Scientist: Which surface of the Branchiostoma fatty acid-binding protein homolog 4-like does this 82-residue minibinder cover? These are the starting sequences.
Target: MEKDANISQLTGRWRQDHSQNENYDEFLRENGLSWWIRKLVKLFKISPIEEYIVNGNQITYRQYTNQQRPSVDMTLTLGQPQNISMRGLGNFETVVSLDEYGRLVTRTKKASGEMVTTGRIDSQGQLELSILLPTGKTCRRVLKRVQ
Starting binder: MFFFFSFDPKEMFSLFKMFRKLFLEFLKELDGDHSPDSKKERKKLEKLFKDAQDEFLDFVKNNDVPDDLYREELRFFRRVRR

Modelled complex:
Amino acid sequence: MEKDANISQLTGRWRQDHSQNENYDEFLRENGLSWWIRKLVKLFKISPIEEYIVNGNQITYRQYTNQQRPSVDMTLTLGQPQNISMRGLGNFETVVSLDEYGRLVTRTKKASGEMVTTGRIDSQGQLELSILLPTGKTCRRVLKRVQ
Amino acid sequence: MFFFFSFDPKEMFSLFKMFRKLFLEFLKELDGDHSPDSKKERKKLEKLFKDAQDEFLDFVKNNDVPDDLYREELRFFRRVRR
């Protein structure tokens, strides 16, 4: 399917390039990170490895904040609303889909509001995320592929 | 894509220990400076550290973290806690 070919480029491991962030502290705050953790993240440029595995209409997302075991491990089916409960992240409903331009769109609904992330791979092979926050601000994150 | 900064209890202890070390080193630098600006900064930093310590302890309580995972850190918290 054309859908598989387009998003299959997402498969791989990625690490954030902090130098290209916009409104990143606001994004972290909306995700519930305490102020002191946000300061450490900024000061030490803490970036977990984010892994995507695309298999048909399923996208597995893993996050590695230490080297061996993922701190986040979930599998999402395109177009299917899913209720997720995670330690440290609370409860939320999420829907992953593709828009008419083939970009990955993730809608996350919490009691505090909705966050909409649009992802694409740019001409340099970097993963660019545009995140519309509940506040109306847009956060920009850029991730580089790693081995 | 989803973004998740999720830290397990061991990682949270590591982050807090890193924060504590930076905080104590910065306080040490300020102790040699008796200017009014330095004293104001010291009070601000002490409040920030207390707020972070309280949030860390709340994380421990709210996530059912076993006491033995953070026993060394807990002894430190008892010494600086008010």

Colleague: It covers a largely greasy surface with polar edges, on a protein whose family carries fatty acids inside a β-barrel. The binder's N-terminal loop lies over target strands, near Tyr52, Tyr61, Val72, Met74 and Leu89. Its two helices meet a helical patch of the target that includes Trp35, Trp36, Leu40 and Phe44. Polar contacts come from target residues such as Ser34, Gln63, Thr65 and Arg87. The structures and the binding effects are all computed, the latter from how a model scores the interface; nothing here is measured. At each step, substitutions are made in the parent, meaning the best design so far.

Scientist: The first step is Glu11 to Thr, in the binder's helix 1. Does a shorter, uncharged side chain matter there?

Colleague: It is predicted to be neutral, so the parent stays as it is. Glu11 hydrogen-bonds to the target's Thr65 and packs against it, and Thr11 does both too. The charge is probably not essential here, since a small polar group keeps the same partner.

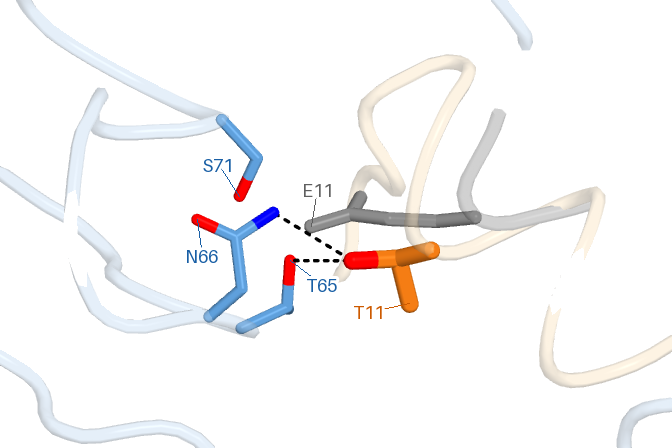
Close-up of Glu11 to Thr with target residues Thr65, Asn66 and Ser71; the old side chain is gray, the new one orange and the target blue. Only one of the repeated predictions is pictured each time, with dashes for its possible hydrogen bonds; the text follows the consensus of the predictions, so the two can differ.

Scientist: Next come four substitutions together: Phe5 to Met and Ser6 to Asp in the loop, Phe19 to Ile in helix 1, and Leu48 to Ile in helix 2. How does the set fare?

Colleague: It is predicted to bind worse, and the parent is kept. Phe5 fills a pocket formed by the target's Leu28, Leu33, Val41 and Pro48, Ser6 bonds to the backbone of Arg87, and Phe19 and Leu48 rest on the tryptophans. The model gives no reliable placement for the replacements. Losing the aromatic ring at 19 may contribute, but the set can't be split.

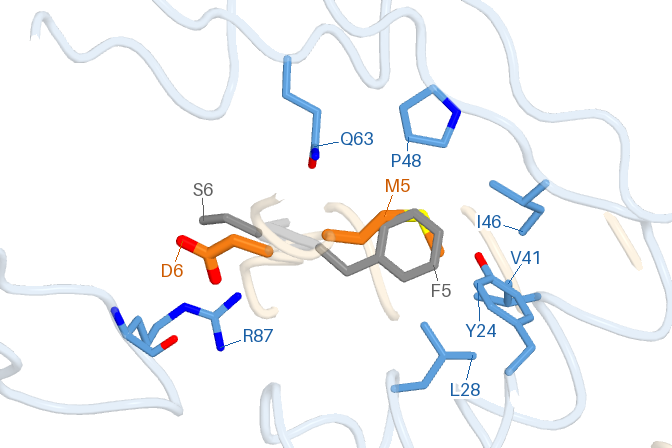
Close-up of Phe5 to Met and Ser6 to Asp with target residues Tyr24, Leu28, Val41, Ile46, Pro48, Gln63 and Arg87.

Scientist: What about Phe3 to Leu, Phe7 to Ile, Phe16 to Tyr and Leu22 to Met?

Colleague: This set scores below the parent, which is retained. Phe3 only grazes the target's Phe27, Asn31 and Tyr61. Phe7 sits on Ile37 and Thr65, Phe16 on Trp36, and Leu22 on Phe44. The new contacts can't be read with confidence, so the cause stays open.

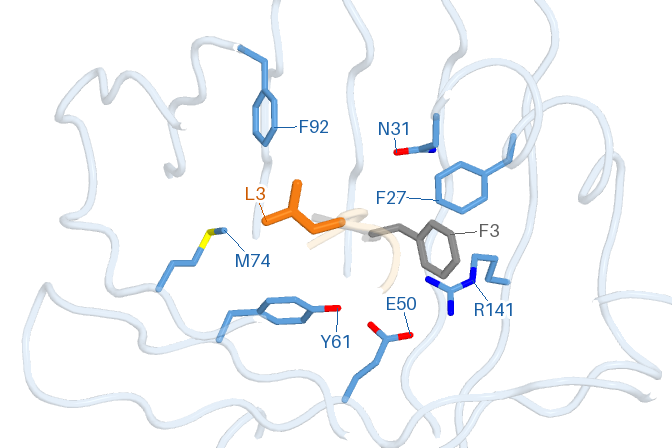
Close-up of Phe3 to Leu with target residues Phe27, Asn31, Glu50, Tyr61, Met74, Phe92 and Arg141.

Scientist: And Phe2 to Tyr, Glu11 to Ala, Phe19 to Leu and Asp51 to Ala?

Colleague: Together they are computed to be unfavorable, and the parent doesn't change. Phe2 packs against the target's Leu76 and Thr106, while Asp51 is only near Trp35. The mutant's pose is too uncertain to compare. One likely cost is at 11, because alanine's side chain cannot hydrogen-bond to the target's Thr65 as Glu11 does.

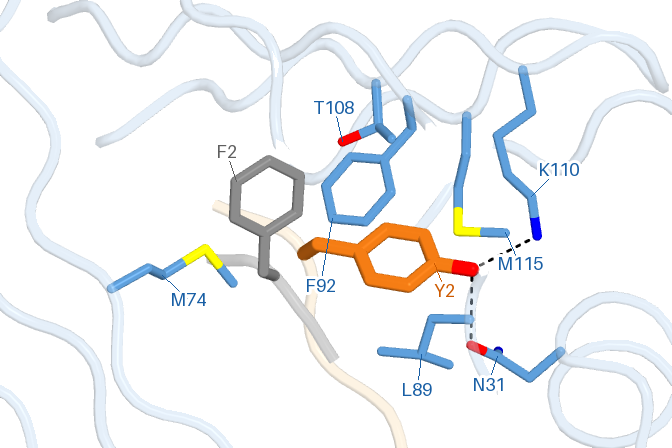
Close-up of Phe2 to Tyr with target residues Asn31, Met74, Leu89, Phe92, Thr108, Lys110 and Met115.

Scientist: Take Phe3 to Tyr alone. Does adding a hydroxyl to that ring change anything?

Colleague: There is no real difference from the parent in the prediction, so the parent stands. Phe3 makes only loose contact, and Tyr3 packs a little more definitely on the target's Phe27. Both are aromatic and close in size, which may be why the swap is tolerated.

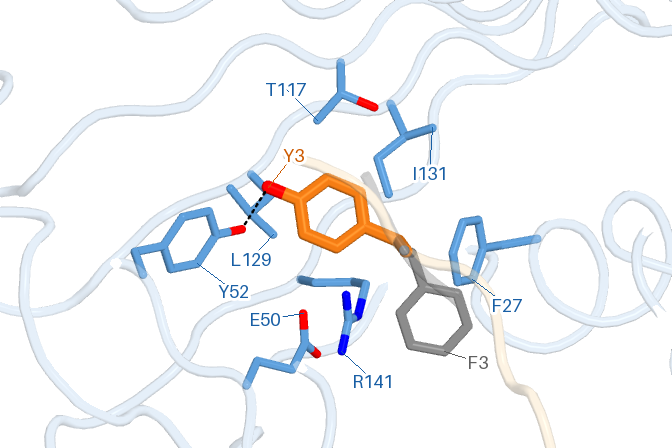
Close-up of Phe3 to Tyr with target residues Phe27, Glu50, Tyr52, Thr117, Leu129, Ile131 and Arg141.

Scientist: Now Phe5 to Leu, Glu11 to Arg, Phe16 to Tyr and Glu55 to Arg, all at once?

Colleague: The combination is predicted to be deleterious, leaving the parent in place. Glu55, in helix 2, hydrogen-bonds to the target's Ser34 and Trp36, and Glu11 bonds to Thr65. Two negative side chains become positive, which may upset those polar contacts. The modelled position is not dependable enough to show it.

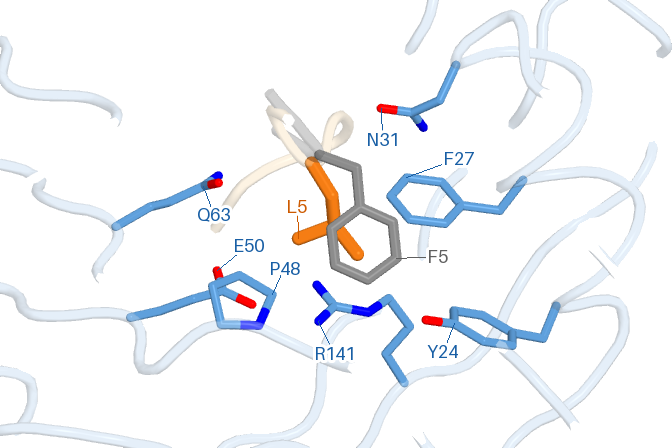
Close-up of Phe5 to Leu with target residues Tyr24, Phe27, Asn31, Pro48, Glu50, Gln63 and Arg141.

Scientist: How about Phe3 to Ser, Met12 to Val, Phe19 to Ser and Glu55 to Trp?

Colleague: That set is predicted to bind worse, so the parent carries on. Met12 packs on the target's Trp36 and Ile37, and Phe19 spans Trp35, Trp36 and Leu40. Serine is small and polar, a plausible poor match for that greasy patch. With four changes and an unreliable pose, the blame can't be assigned.

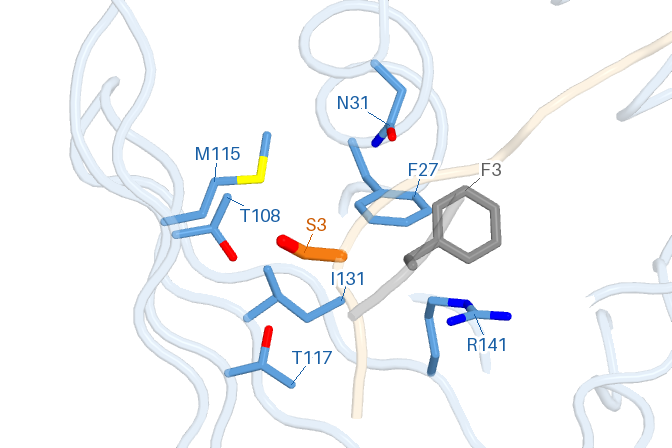
Close-up of Phe3 to Ser with target residues Phe27, Asn31, Thr108, Met115, Thr117, Ile131 and Arg141.

Scientist: Phe19 to Tyr is next, on its own. Does the tryptophan patch accept a hydroxyl?

Colleague: Yes, it is computed to be favorable, and Tyr19 joins the parent. The ring still packs on the target's Trp35 and Trp36, though contact with Leu40 drops out. Tyrosine perhaps suits this spot by staying aromatic while adding some polarity.

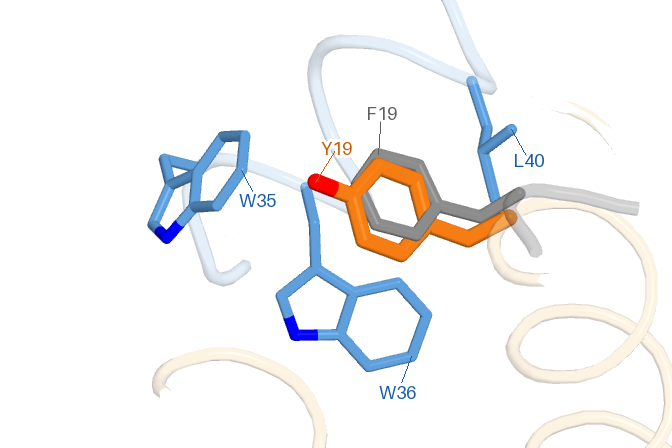
Close-up of Phe19 to Tyr with target residues Trp35, Trp36 and Leu40.

Scientist: On that new parent, what do Phe4 to Ala, Phe5 to Ile, Glu11 to Asp and Leu48 to Asn do together?

Colleague: They score far above the parent, and all four are carried forward. Ala4 keeps its backbone hydrogen bond to the target's Gln63 and touches Phe27, Asn31 and Leu89. Ile5 retains only Pro48 from the old pocket. Asp11 hydrogen-bonds to Thr65 and Gln67, and Asn48 still rests on Trp35. Neighboring Phe2 and Phe3 gain contacts, so the smaller loop side chains may let the loop settle better. The credit belongs to the group for now.

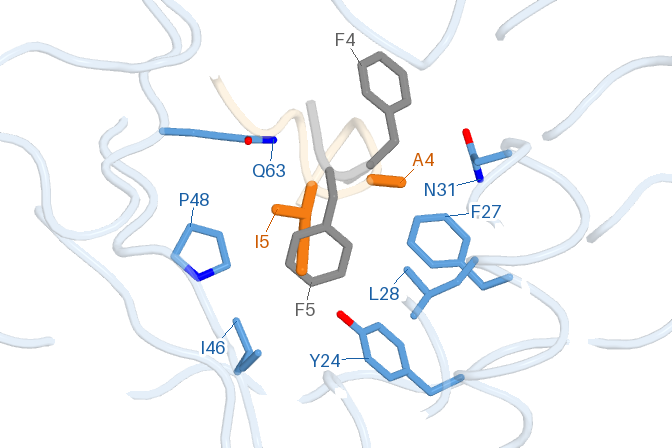
Close-up of Phe4 to Ala and Phe5 to Ile with target residues Tyr24, Phe27, Leu28, Asn31, Ile46, Pro48 and Gln63.

Scientist: Then Ile5 to Phe puts the original residue back at position 5. What happens?

Colleague: It is predicted to be deleterious, so the parent keeps Ile5. Phe5 touches the target's Val41, Ile46 and Pro48, more than Ile5 does, yet the prediction falls. Phe7 loses its contact with Ile46, so the bulkier ring may crowd its neighbor. This isolates one point: in this context, isoleucine is favored over phenylalanine.

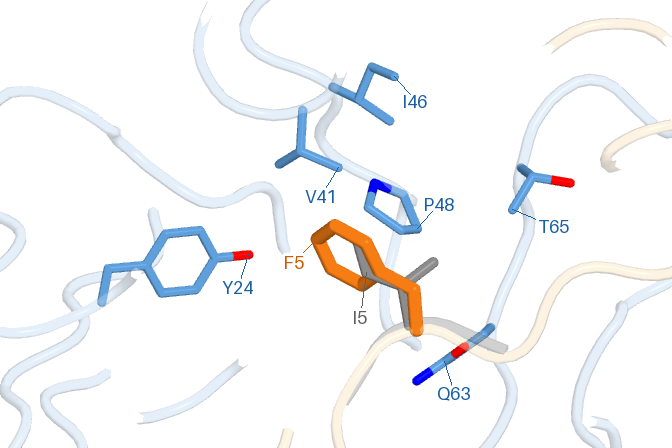
Close-up of Ile5 to Phe with target residues Tyr24, Val41, Ile46, Pro48, Gln63 and Thr65.

Scientist: What of Met1 to Tyr, Phe3 to Met, Asp8 to Asn and, in helix 2, Ala52 to Arg?

Colleague: The set is predicted to bind much worse, and the parent is unchanged. That is surprising from the contacts alone. Tyr1 reaches many target residues, including Leu104, Thr117 and Leu129, and Arg52 lies on both Trp35 and Trp36. Met3 gives up Tyr61 and Met74, and Tyr19 loses Trp35. The gains and losses don't explain the size of the drop; extra contacts are no guarantee of better predicted binding.

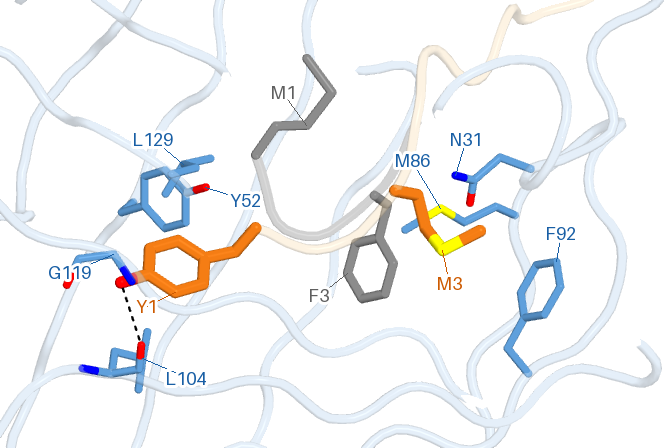
Close-up of Met1 to Tyr and Phe3 to Met with target residues Asn31, Tyr52, Met86, Phe92, Leu104, Gly119 and Leu129.

Scientist: Ala52 to Gly removes just a methyl group. Is that noticeable?

Colleague: Very: it scores far below the parent, which keeps Ala52. The alanine packs on the target's Trp36, whereas Gly52 only brushes it. Glycine has no side chain to offer and also tends to loosen a helix, so either effect could contribute.

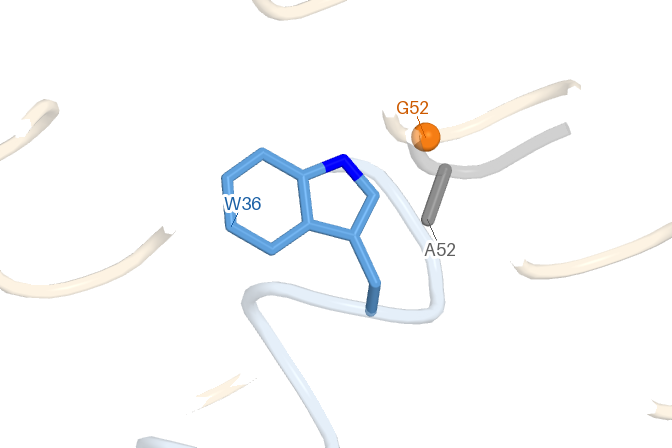
Close-up of Ala52 to Gly with target residue Trp36.

Scientist: Next, Ile5 to Ala, Ser6 to Asp, Met18 to Ile and Tyr19 to Glu?

Colleague: As a set, these are computed to be strongly unfavorable, so none is adopted. In the parent, Ser6 bonds to the backbone of the target's Arg87, Met18 packs on Leu40 and Phe44, and Tyr19 covers Trp35, Trp36 and Leu40. Glu19 would put a negative charge where an aromatic ring sat, a likely penalty. No trustworthy pose is available to separate the four.

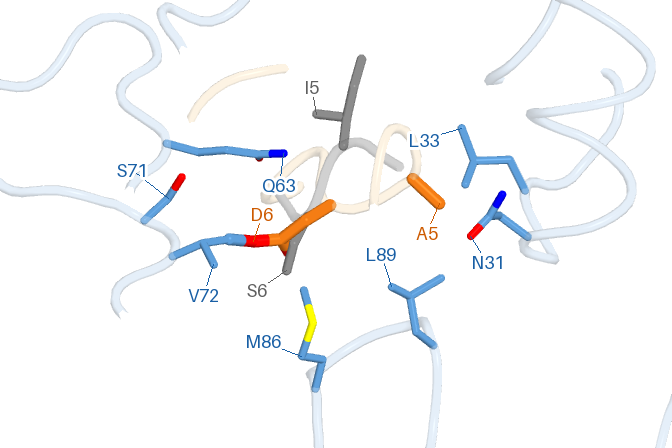
Close-up of Ser6 to Asp and Ile5 to Ala with target residues Asn31, Leu33, Gln63, Ser71, Val72, Met86 and Leu89.

Scientist: Does Ile5 to Gln, a polar side chain in the same loop, behave differently?

Colleague: It is predicted to be neutral, and the parent keeps Ile5. Gln5 holds on to the target's Pro48 and adds Ser47, while Phe7 loses Ile46. A polar neighbor may offset the loss of greasy character, so this position doesn't appear to demand a hydrophobic residue.

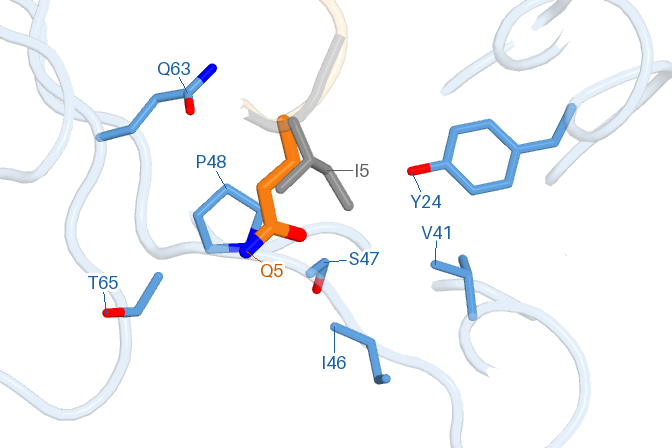
Close-up of Ile5 to Gln with target residues Tyr24, Val41, Ile46, Ser47, Pro48, Gln63 and Thr65.

Scientist: In helix 2, what does Phe56 to Ile do?

Colleague: It is predicted to be beneficial, and Ile56 enters the parent. Phe56 merely skims the target's Trp36, while Ile56 packs on it. Met12 and Phe16 lose their contacts with that tryptophan, and Asn63 loses a hydrogen bond to Arg87. The smaller greasy side chain may simply fit better beside Trp36.

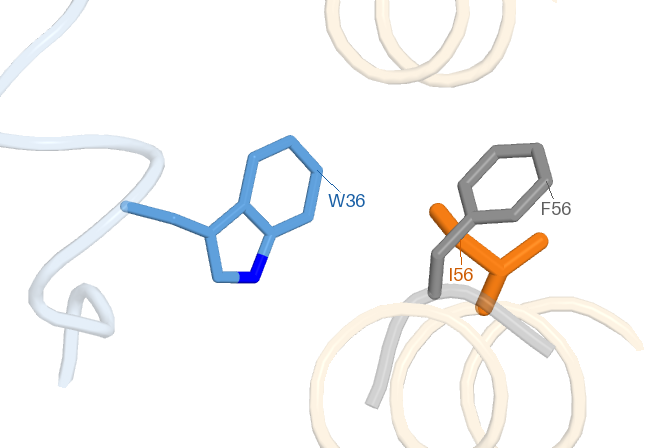
Close-up of Phe56 to Ile with target residue Trp36.

Scientist: And Asp8 to Tyr, where the loop approaches helix 1?

Colleague: That one is predicted to bind worse, so the parent retains Asp8. Asp8 packs on the target's Gln67. Tyr8 instead covers Pro70, Ser71 and Arg87 and bonds to the backbone of Pro70. Meanwhile, Ala4 loses Phe27 and Ser6 loses Met86, so the larger side chain may disturb the rest of the loop.

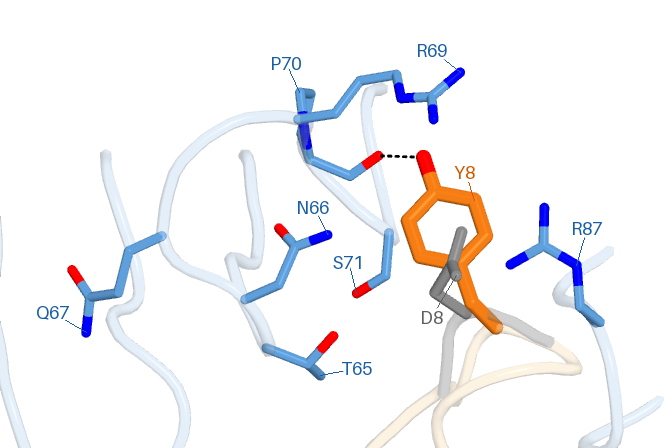
Close-up of Asp8 to Tyr with target residues Thr65, Asn66, Gln67, Arg69, Pro70, Ser71 and Arg87.

Scientist: Now a set of Phe2 to Lys, Ser6 to Asn, Ala52 to Val and Glu55 to Asp?

Colleague: It scores above the parent, and all four are kept. Lys2 packs among the target's Thr108, Met115 and Thr117. Asn6 keeps its backbone bonds to Gln63 and Ser71, and its side chain bonds to the backbones of Ser71 and Arg87. Val52 covers Trp35 as well as Trp36, and Asp55 preserves the bonds to Ser34 and Trp36. The added greasy surface at 52 probably helps, but no single change is isolated.

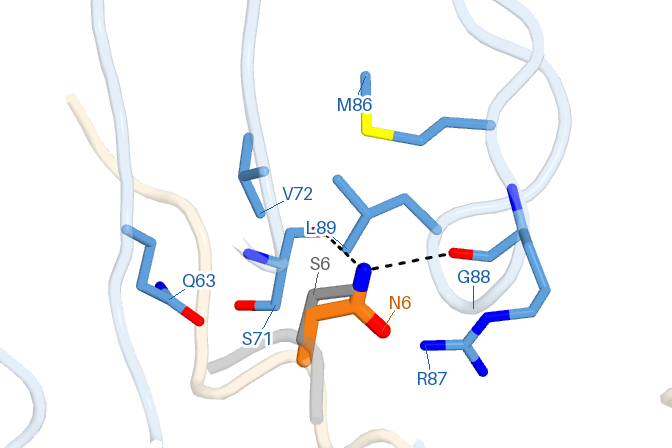
Close-up of Ser6 to Asn with target residues Gln63, Ser71, Val72, Met86, Arg87, Gly88 and Leu89.

Scientist: From there, what about Lys2 to Met, Asp11 to Ala, Met18 to Glu and Val52 to Ala?

Colleague: The group is predicted to be highly deleterious, and the parent stays put. Asp11 bonds to the target's Thr65 and Asn66, and Met18 packs on Leu40 and Phe44. A charged Glu18 facing those greasy residues is a probable cost. The model can't place the new side chains confidently, so the shares remain unknown.

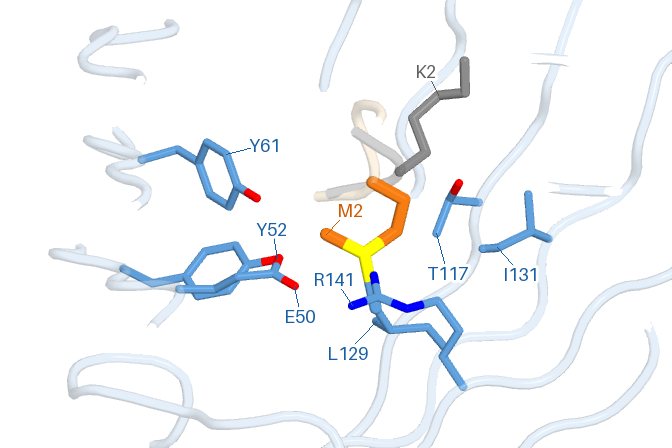
Close-up of Lys2 to Met with target residues Glu50, Tyr52, Tyr61, Thr117, Leu129, Ile131 and Arg141.

Scientist: And Tyr19 to Lys, Leu22 to Ile, Val52 to Thr and Ile56 to Leu?

Colleague: This set is also predicted to bind far worse than the parent, which is left as it was. Tyr19, Val52 and Ile56 all pack on the target's tryptophans, while Leu22 only skims Leu40, Leu43 and Phe44. Lys19 swaps an aromatic ring for a charged chain, a plausible weakness, though the uncertain pose leaves the four effects tangled.

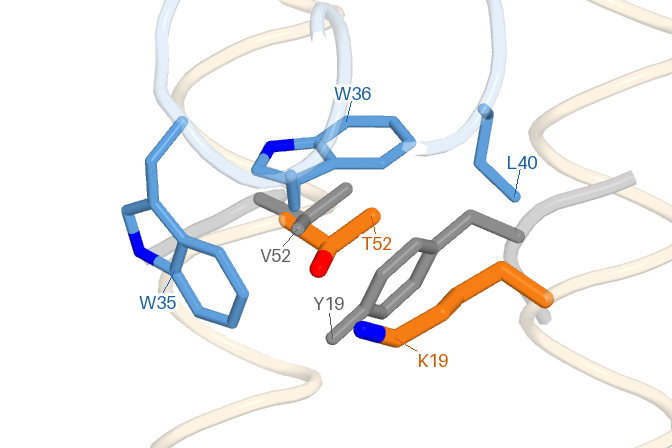
Close-up of Tyr19 to Lys and Val52 to Thr with target residues Trp35, Trp36 and Leu40.

Scientist: Which design is best overall, then?

Colleague: It is the parent holding Lys2, Ala4, Ile5, Asn6, Asp11, Tyr19, Asn48, Val52, Asp55 and Ile56. It is predicted to bind far better than the starting design, and its modelled interface is confident. Whether it really binds is unknown.
Final binder: MKFAINFDPKDMFSLFKMYRKLFLEFLKELDGDHSPDSKKERKKLEKNFKDVQDDILDFVKNNDVPDDLYREELRFFRRVRR

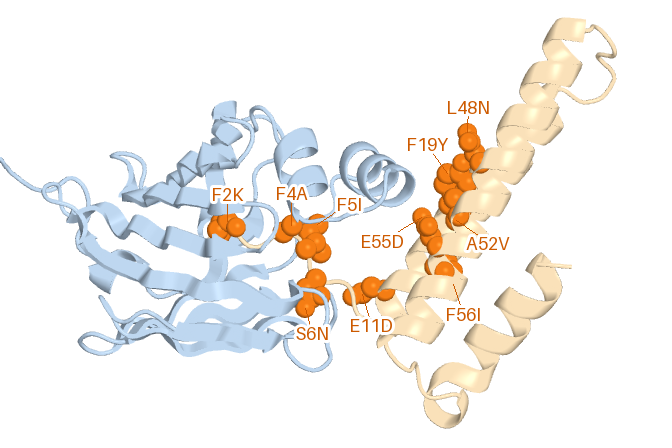
The whole final complex, with the target pale blue, the binder pale orange, and the side chains that differ from the start as orange spheres.

Scientist: What does this target want from a binder?

Colleague: The predictions favor a snug greasy core with well-placed polar contacts around it. Against the target's Trp35 and Trp36, position 19 favors tyrosine: it beats phenylalanine on its own, and every set with an aliphatic, small polar or charged residue there does worse. Position 52 needs a side chain, since glycine alone is costly; valine arrives in a winning set, so its own share is unproven. Position 56 favors isoleucine over phenylalanine.

In the loop, compact residues look suitable at 4 and 5. Only position 5 is tested singly: isoleucine beats phenylalanine, and glutamine matches it. Position 3 accepts phenylalanine or tyrosine. Lys2 and Asn6 come with a winning group, so they are promising rather than proven.

For polar contacts, position 11 favors a side chain that can hydrogen-bond to the target's Thr65: threonine matches glutamate, and aspartate belongs to a winning set. Asp55 keeps the bonds to Ser34 and Trp36. Met18 is best left greasy beside Leu40 and Phe44, though its replacements were never tested alone.

What to avoid is tyrosine at 8, glycine at 52 and, more tentatively, charge at 18 or 19. Nor should a longer list of contacts be taken as a better binder: Phe5 and the set with Tyr1 both gain contacts and are still predicted to bind worse.